# Side-chain changes in a nanobody against a Mesorhizobium ATPase

The target was a T2SS/T4P/T4SS family ATPase from an unclassified Mesorhizobium, possibly a single domain of it.

Target sequence: MSEIAINRPGELFIERLGAKEMEHVVKREVTPGWIRHISTGVASATNQVINEEKPVLSAALPSGERIQCILPPAAPEGGAISIRKQVIMDMSLAAYKDLGAFEDT

Starting nanobody: QVQLQESGGGLVQAGGSLRLSCAASGSTIDDALMTWYRQAPGKQREWVATMLMDGTLKYASSVEGRFTLSRDNAKNTVYLQMNSLKPEDTAVYYCNLQRGGSEYWGQGTQVTVSS

Co-folded model of the target and the binder:
Amino acid sequence: MSEIAINRPGELFIERLGAKEMEHVVKREVTPGWIRHISTGVASATNQVINEEKPVLSAALPSGERIQCILPPAAPEGGAISIRKQVIMDMSLAAYKDLGAFEDT
Amino acid sequence: QVQLQESGGGLVQAGGSLRLSCAASGSTIDDALMTWYRQAPGKQREWVATMLMDGTLKYASSVEGRFTLSRDNAKNTVYLQMNSLKPEDTAVYYCNLQRGGSEYWGQGTQVTVSS
Repeated sequence: MSEIAINRPGELFIERLGAKEMEHVVKREVTPGWIRHISTGVASATNQVINEEKPVLSAALPSGERIQCILPPAAPEGGAISIRKQVIMDMSLAAYKDLGAFEDT
Repeated sequence: QVQLQESGGGLVQAGGSLRLSCAASGSTIDDALMTWYRQAPGKQREWVATMLMDGTLKYASSVEGRFTLSRDNAKNTVYLQMNSLKPEDTAVYYCNLQRGGSEYWGQGTQVTVSS
């Protein structure tokens, strides 16, 4: 698995190593609020800012992932997130449920 | 050291066109978020358009359909083609590069649209 993309709320796409097309997964838990929560968390953890005036962010996570967060107005449907891995890592559905749980904090 | 140099600004009549350039040195643009912002006198800086890492283009609603982003990787340069310009597009336009948590700004280029 080399990329995970949330192009809009309600869904995600997973690119697996060697695949020609991304796997589409419908996830209603991926709300605009969930995307904003994850994006602002990434910004805070990397000492950056994301908001309506500066709606895009790029970060490198400690484990080597590159993450891109986009909020309105750049993502008018409610937000987008892209994660690219430099090391092949299987990111399971359970990992996305754990990310969703961060909305309670 | 990363540097961004904007060019292509100037005075143009409403309805006219300009092409802004942002030439990067010290970092490649093909693995970065490349963004244009603008700031009119007395106003907050406004997001205009972004080229995402995968090449996807995003535009502010106020410019969509009139402005077009493109890039030339060989010249390490991003372009903003501005058509059907309006007086409200008058601003200093800034190029921004974001890569891996680092952020860089150009000095800006003035665009003035007269009626």

The site lay on the target's strands and adjoining loops, where nonpolar V56 and I70 sat among polar S58 and Q68 and basic K54, R66 and R84. All three nanobody CDR loops touched the target, as did the framework. Numbering is sequential along each chain, without an antibody scheme.

All structures and binding outcomes here were computed, and none was measured. Each design was made from, and compared with, the best so far, called the reference. Residues belong to the nanobody unless assigned to the target.

## Design 1: T50R

T50R appeared highly detrimental to predicted binding. Framework T50 had rested against target V56, and the variant could not be placed reliably on the target. A long, charged arginine probably did not fit this nonpolar spot.

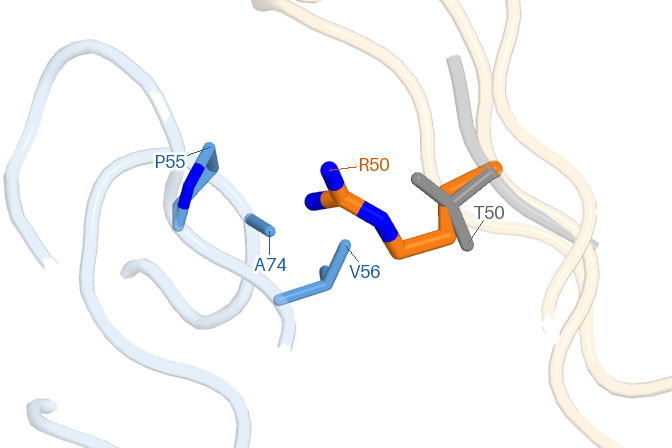
T50R laid onto the reference pose, with the old side chain gray, the new one orange and target P55, V56 and A74 blue. The close-ups each come from a single predicted structure, whose polar contacts are dashed; the text goes by what most predictions agree on, which may be fewer bonds.

## Design 2: D54N

Predicted affinity after D54N was reduced. In CDR2, D54 had grazed target R84, and asparagine also brushed target E3, A5 and S82. Losing a negative charge near arginine may have cost more than these light contacts and some added M53 packing returned.

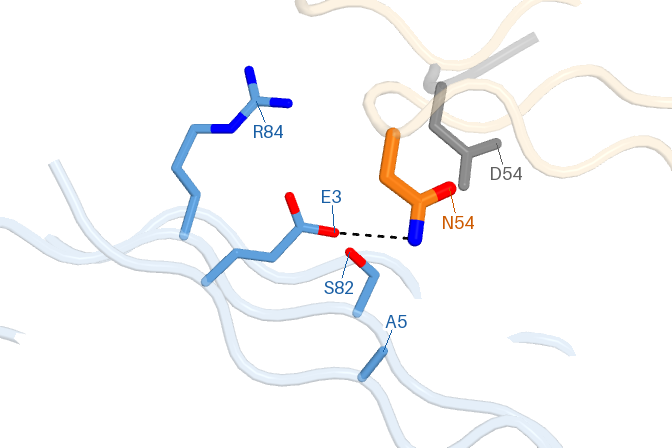
D54N beside target E3, A5, S82 and R84.

## Design 3: L52V+G100Y

Of the reference and the L52V+G100Y variant, the better predicted binder was the reference. In CDR2, valine kept leucine's contacts with target Q68 and I70. In CDR3, tyrosine packed against and hydrogen-bonded to target R66, but glycine's backbone bond to target S58 disappeared. That trade may have been unfavorable, though neither change was tested alone.

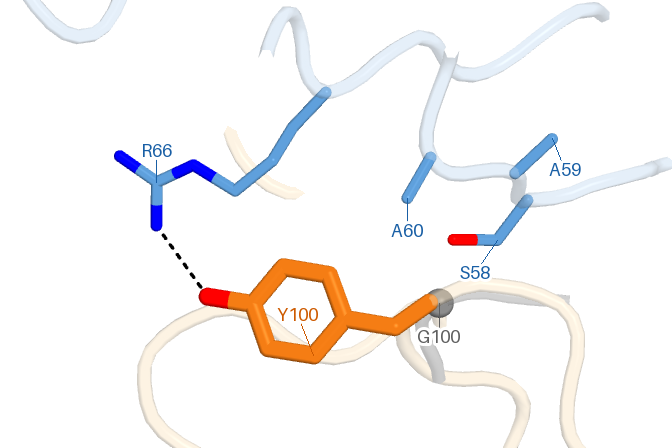
G100Y beside target S58, A59, A60 and R66.

## Design 4: L33M

L33M registered no change from the reference in predicted binding. Like leucine, methionine at this CDR1 position lay against target V56, L57, S58 and Q68, suggesting that a flexible hydrophobic chain could do the same job. Leucine was retained.

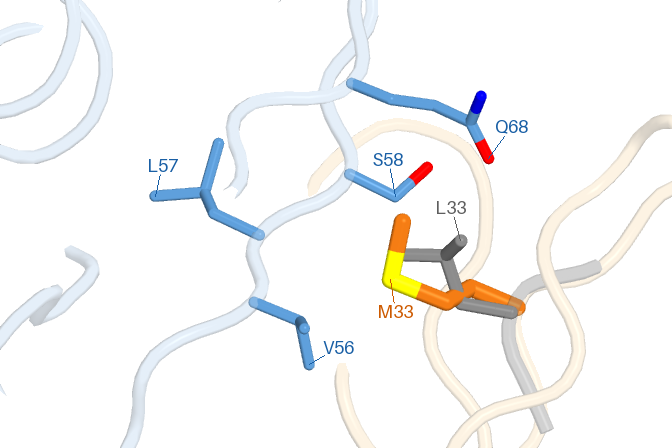
L33M beside target V56, L57, S58 and Q68.

## Design 5: R99L

R99L appeared detrimental to modelled binding. It removed a positive CDR3 charge from beside target R66, which might have been expected to relieve repulsion. However, leucine only skimmed target S58, and neighboring G100 lost its backbone hydrogen bond to that residue. Arginine may have helped hold the loop in shape.

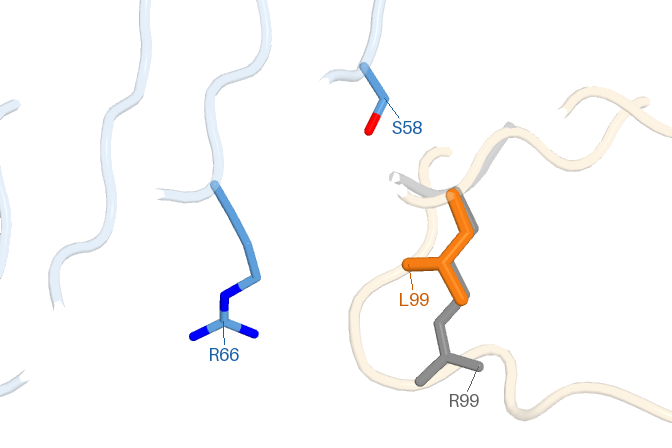
R99L beside target S58 and R66.

## Design 6: D31I+L33I

Computed affinity after D31I+L33I was reduced. In CDR1, D31 had lightly touched target R66, whereas I31 found no steady partner. I33 kept most of leucine's contacts but lost target L57. Either the missing charge or isoleucine's branching near the backbone could have been responsible.

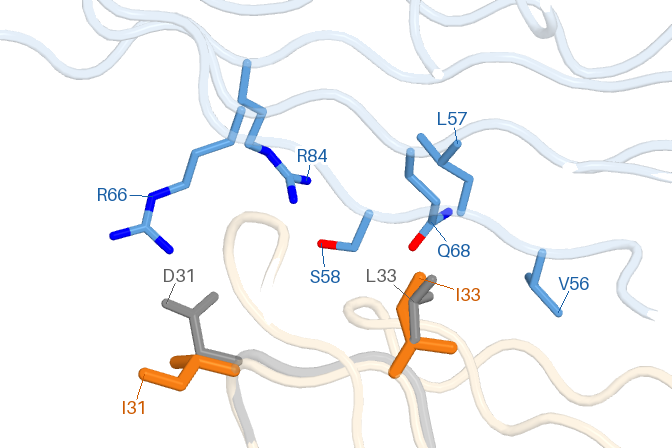
D31I+L33I beside target V56, L57, S58, R66 and Q68.

## Design 7: L33K+E103Q

Between the reference and L33K+E103Q, the prediction strongly favored the reference. The variant had no dependable binding arrangement. Lysine put a charge where L33 had met target V56 and L57, while glutamine removed the charge behind the salt bridge from CDR3's E103 to target K54. Both plausibly contributed.

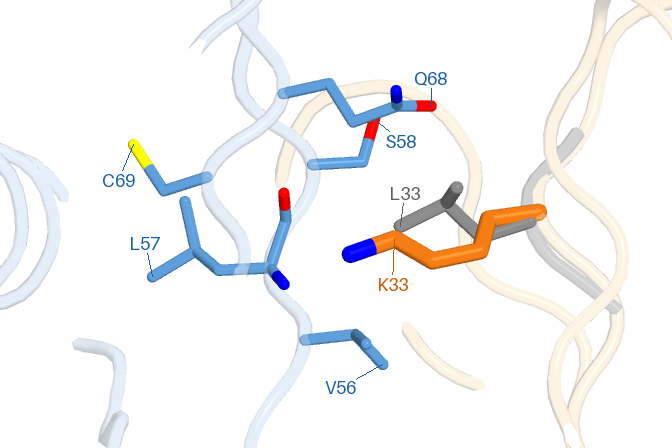
L33K laid onto the reference pose beside target V56, L57, S58 and Q68.

## Design 8: L33H+R99L

L33H+R99L marked a large regression in predicted binding. Histidine hydrogen-bonded to target Q68 but gave up target V56 and L57. L99 made no stable contact, and G100 again lost its bond to target S58. The drop exceeded that of R99L alone, suggesting that a polar bond could not replace hydrophobic packing at position 33.

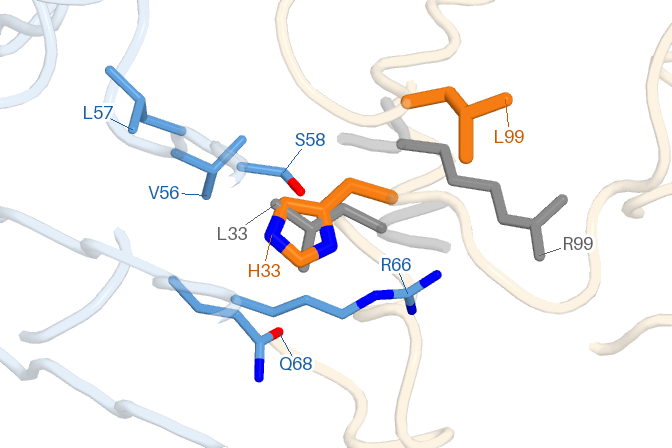
L33H+R99L beside target V56, L57, S58, R66 and Q68.

## Design 9: E103D

E103D appeared inconsequential for predicted binding. The shorter aspartate preserved the salt bridge to target K54, so charge seemed to matter more than reach. G100 lost its bond to target S58 without evident cost, making that loss alone an incomplete explanation for R99L. Glutamate was retained.

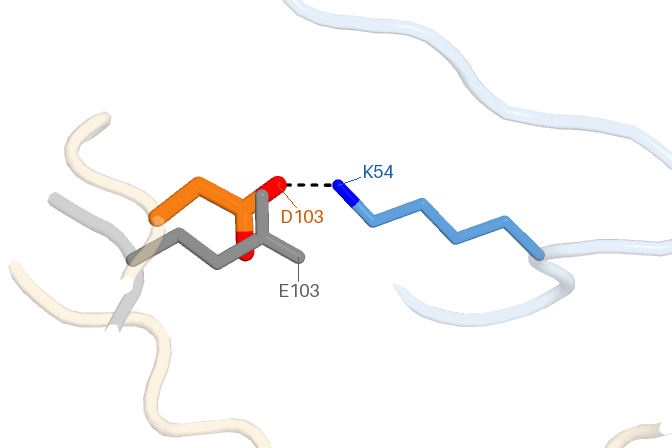
E103D beside target K54.

## Design 10: L33F+E103W

Predicted affinity after L33F+E103W was sharply reduced, and no reliable complex emerged. A rigid phenylalanine may have crowded the surface around target V56 and Q68, while tryptophan could not form a salt bridge with target K54. Their effects could not be separated.

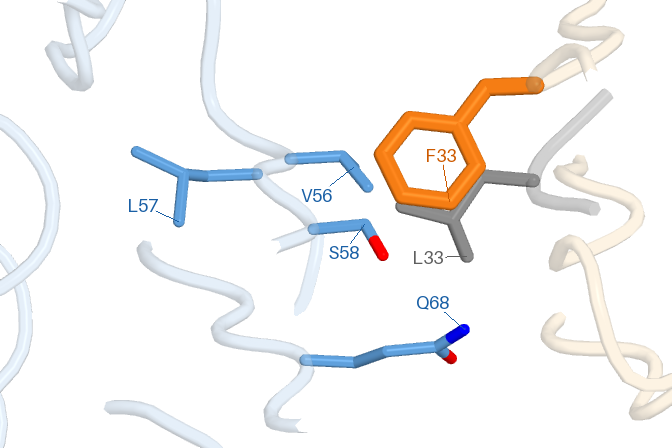
L33F beside target V56, L57, S58 and Q68.

## Design 11: L52T+D54F

Of the reference and the L52T+D54F variant, the better predicted binder was the variant. Threonine loosened leucine's contacts with target Q68 and I70. Phenylalanine, however, spread across target E3, A5, S82, I83 and R84, where aspartate had hardly reached, and M53 gained packing on target S82, I83 and R84. Broader coverage of these strands probably helped. Both changes were carried into the new reference.

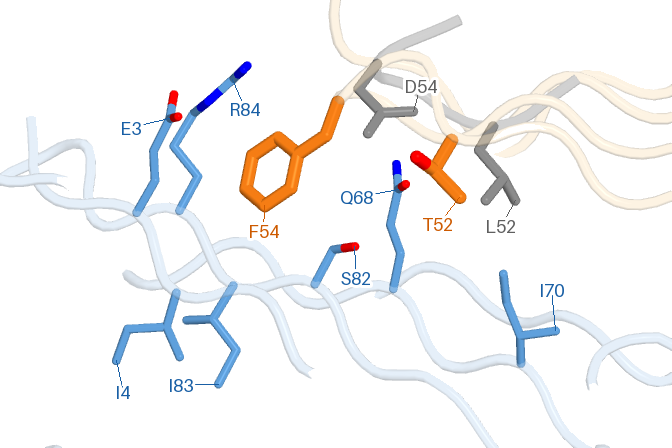
L52T+D54F beside target E3, Q68, I70, S82, I83 and R84.

## Design 12: T52K+G100Y

T52K+G100Y was a large step back in modelled binding, leaving the nanobody's placement uncertain. Lysine may have been too long and charged for threonine's place near target Q68, I70 and S82. Tyrosine may again have disturbed the backbone bond to target S58.

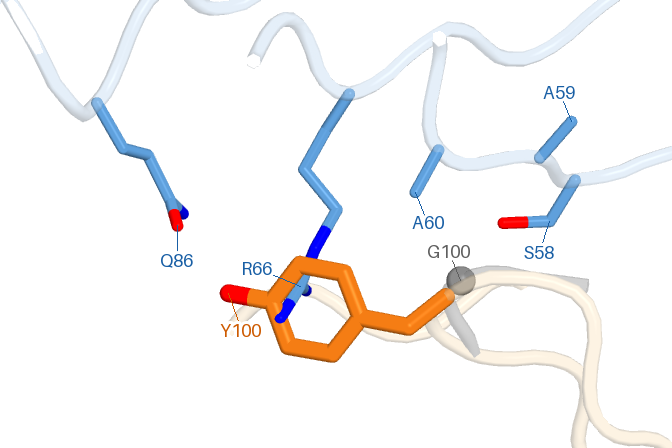
G100Y laid onto the reference pose beside target S58, A59, A60 and R66.

## Design 13: M53K

M53K appeared severely detrimental to predicted binding. In CDR2, methionine had packed against target R66, Q68, S82, I83 and R84, with a backbone hydrogen bond to target Q68. Lysine kept only the packing on that glutamine and brought a positive charge near both arginines, probably adding repulsion to the loss of contact.

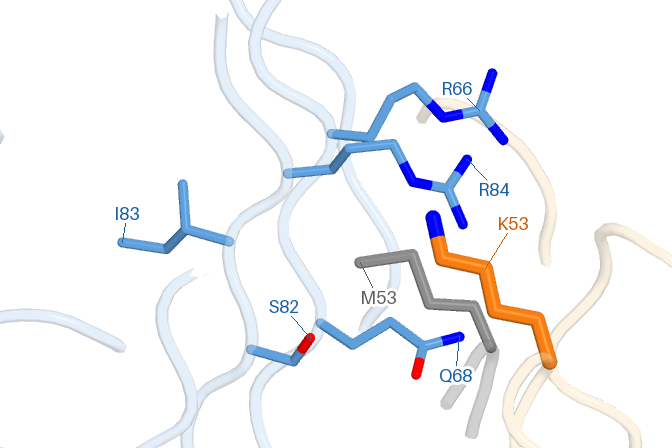
M53K beside target R66, Q68, S82, I83 and R84.

## Design 14: F54L

Predicted affinity after F54L was improved. Leucine kept target E3, A5 and S82 but released target I83 and R84. Meanwhile, T52 settled against target I70 and S82 and hydrogen-bonded to the serine. The smaller side chain may have let CDR2 seat better, outweighing the lost contacts of L33 with target L57 and Q98 with target V56. This design became the reference.

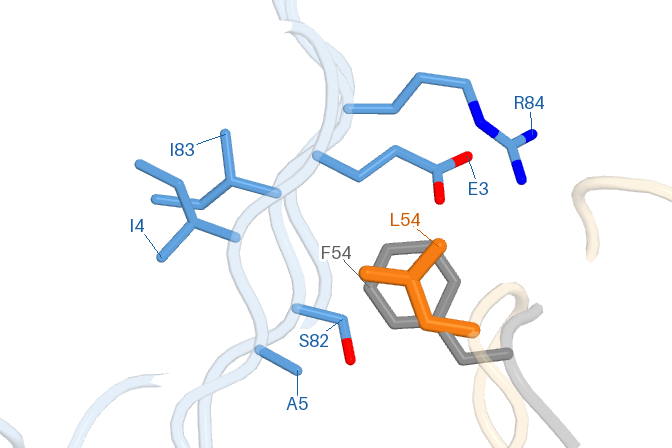
F54L beside target E3, A5, S82, I83 and R84.

## Design 15: T50Y

Between the reference and T50Y, the reference was by far the better modelled binder. Tyrosine left target V56 for target I70 and A74. T52 lost its packing on target I70, while framework Q44 and W47 lost target E53 and P55, respectively. As with arginine, excess bulk at position 50 was the likely problem.

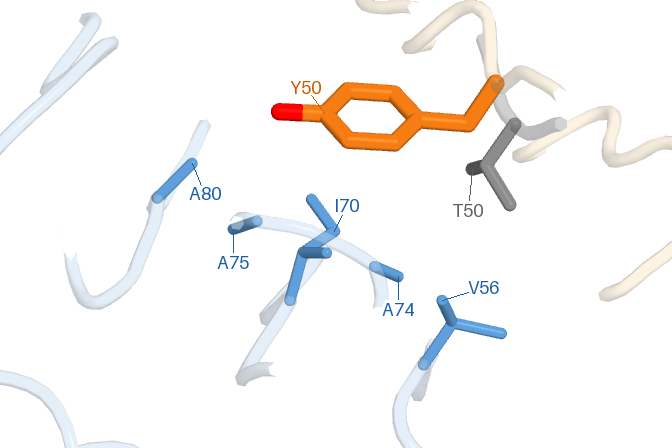
T50Y beside target V56, I70 and A74.

## Design 16: M53V+G100E

M53V+G100E registered a steep regression in computed binding. Glutamate formed a salt bridge with target R66 but lacked glycine's backbone bond to target S58. The short valine reached only target Q68, and D31 and T52 lost hydrogen bonds to the target. The new charge pair apparently could not offset these losses.

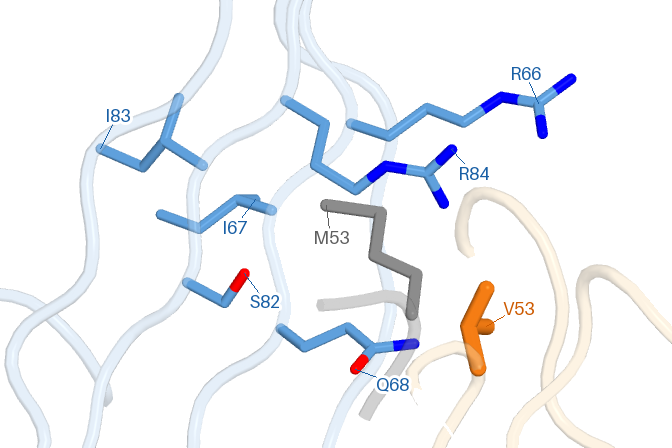
M53V beside target R66, Q68, S82, I83 and R84.

## Design 17: Q98M

Q98M appeared neutral for predicted binding. In CDR3, glutamine's hydrogen bond to the backbone of target S58 gave way to methionine packing against target V56 and L57. The polar and nonpolar interactions seemed of similar worth, and glutamine was retained.

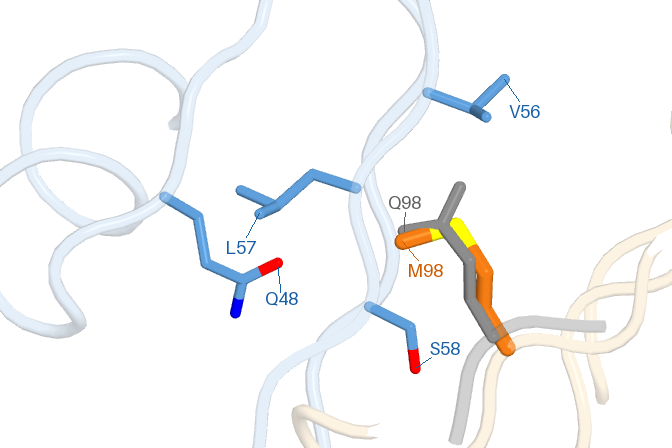
Q98M beside target V56, L57 and S58.

## Design 18: M53L+G101M

Expected affinity after M53L+G101M was greatly reduced. Leucine held target Q68 and R84 but lost target R66, S82 and I83. In CDR3, M101 touched target T46 in place of glycine's backbone-to-backbone bond with target S58. D31 and T52 also lost hydrogen bonds. Either change could have unsettled the interface.

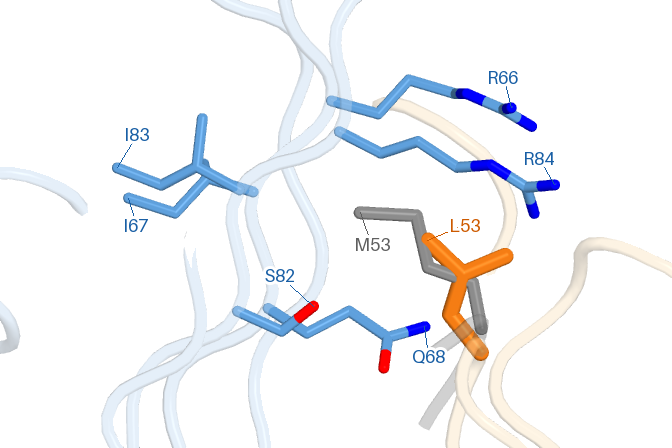
M53L beside target R66, Q68, S82, I83 and R84.

## Design 19: D31M

Of the reference and the D31M variant, the reference was predicted to bind far better. By this stage, D31 formed a salt bridge with target R66. Methionine packed against target R66 and R84 and kept the backbone bond to target Q68, so the missing charge pair was the likeliest cause.

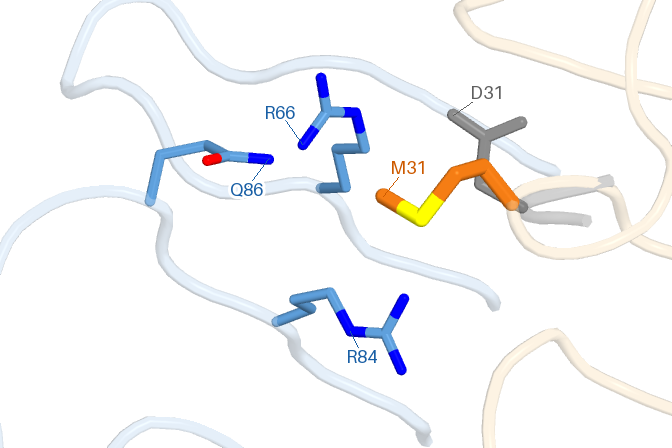
D31M beside target R66, R84 and Q86.

## The best design and what the target favored

Design 14, carrying L52T+D54L relative to the start, was the best overall and was predicted to bind far better than the starting nanobody, with a confidently modelled interface.

Final nanobody: QVQLQESGGGLVQAGGSLRLSCAASGSTIDDALMTWYRQAPGKQREWVATMTMLGTLKYASSVEGRFTLSRDNAKNTVYLQMNSLKPEDTAVYYCNLQRGGSEYWGQGTQVTVSS

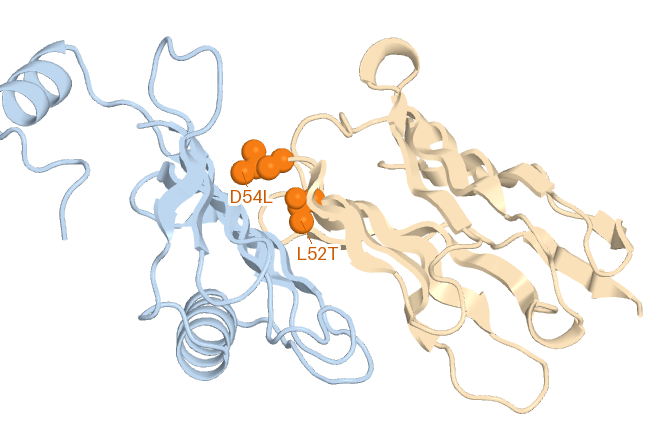
The final complex, with the target pale blue, the nanobody pale orange and the side chains of L52T+D54L as orange spheres.

The predictions favored a closely fitted CDR2: a small, hydrogen-bonding threonine at 52 beside target S82, a long, uncharged methionine at 53 near target R66 and R84, and a hydrophobic residue at 54 against target A5, with leucine preferred to phenylalanine. Around target V56, they favored leucine or methionine at 33 and compact threonine at 50. Acidic residues at 31 and 103 complemented target R66 and K54. In CDR3, position 98 accepted glutamine or methionine, arginine outperformed leucine at 99, and glycines 100 and 101 bonded to target S58 through their backbones.

The predictions argued against bulk at 50, positive charge at 53 and loss of the acid at 31. Charged or aromatic residues at 33, lysine at 52, branched residues at 53, neutral residues at 103 and replacements for either glycine also fared poorly, although that evidence came only from paired changes.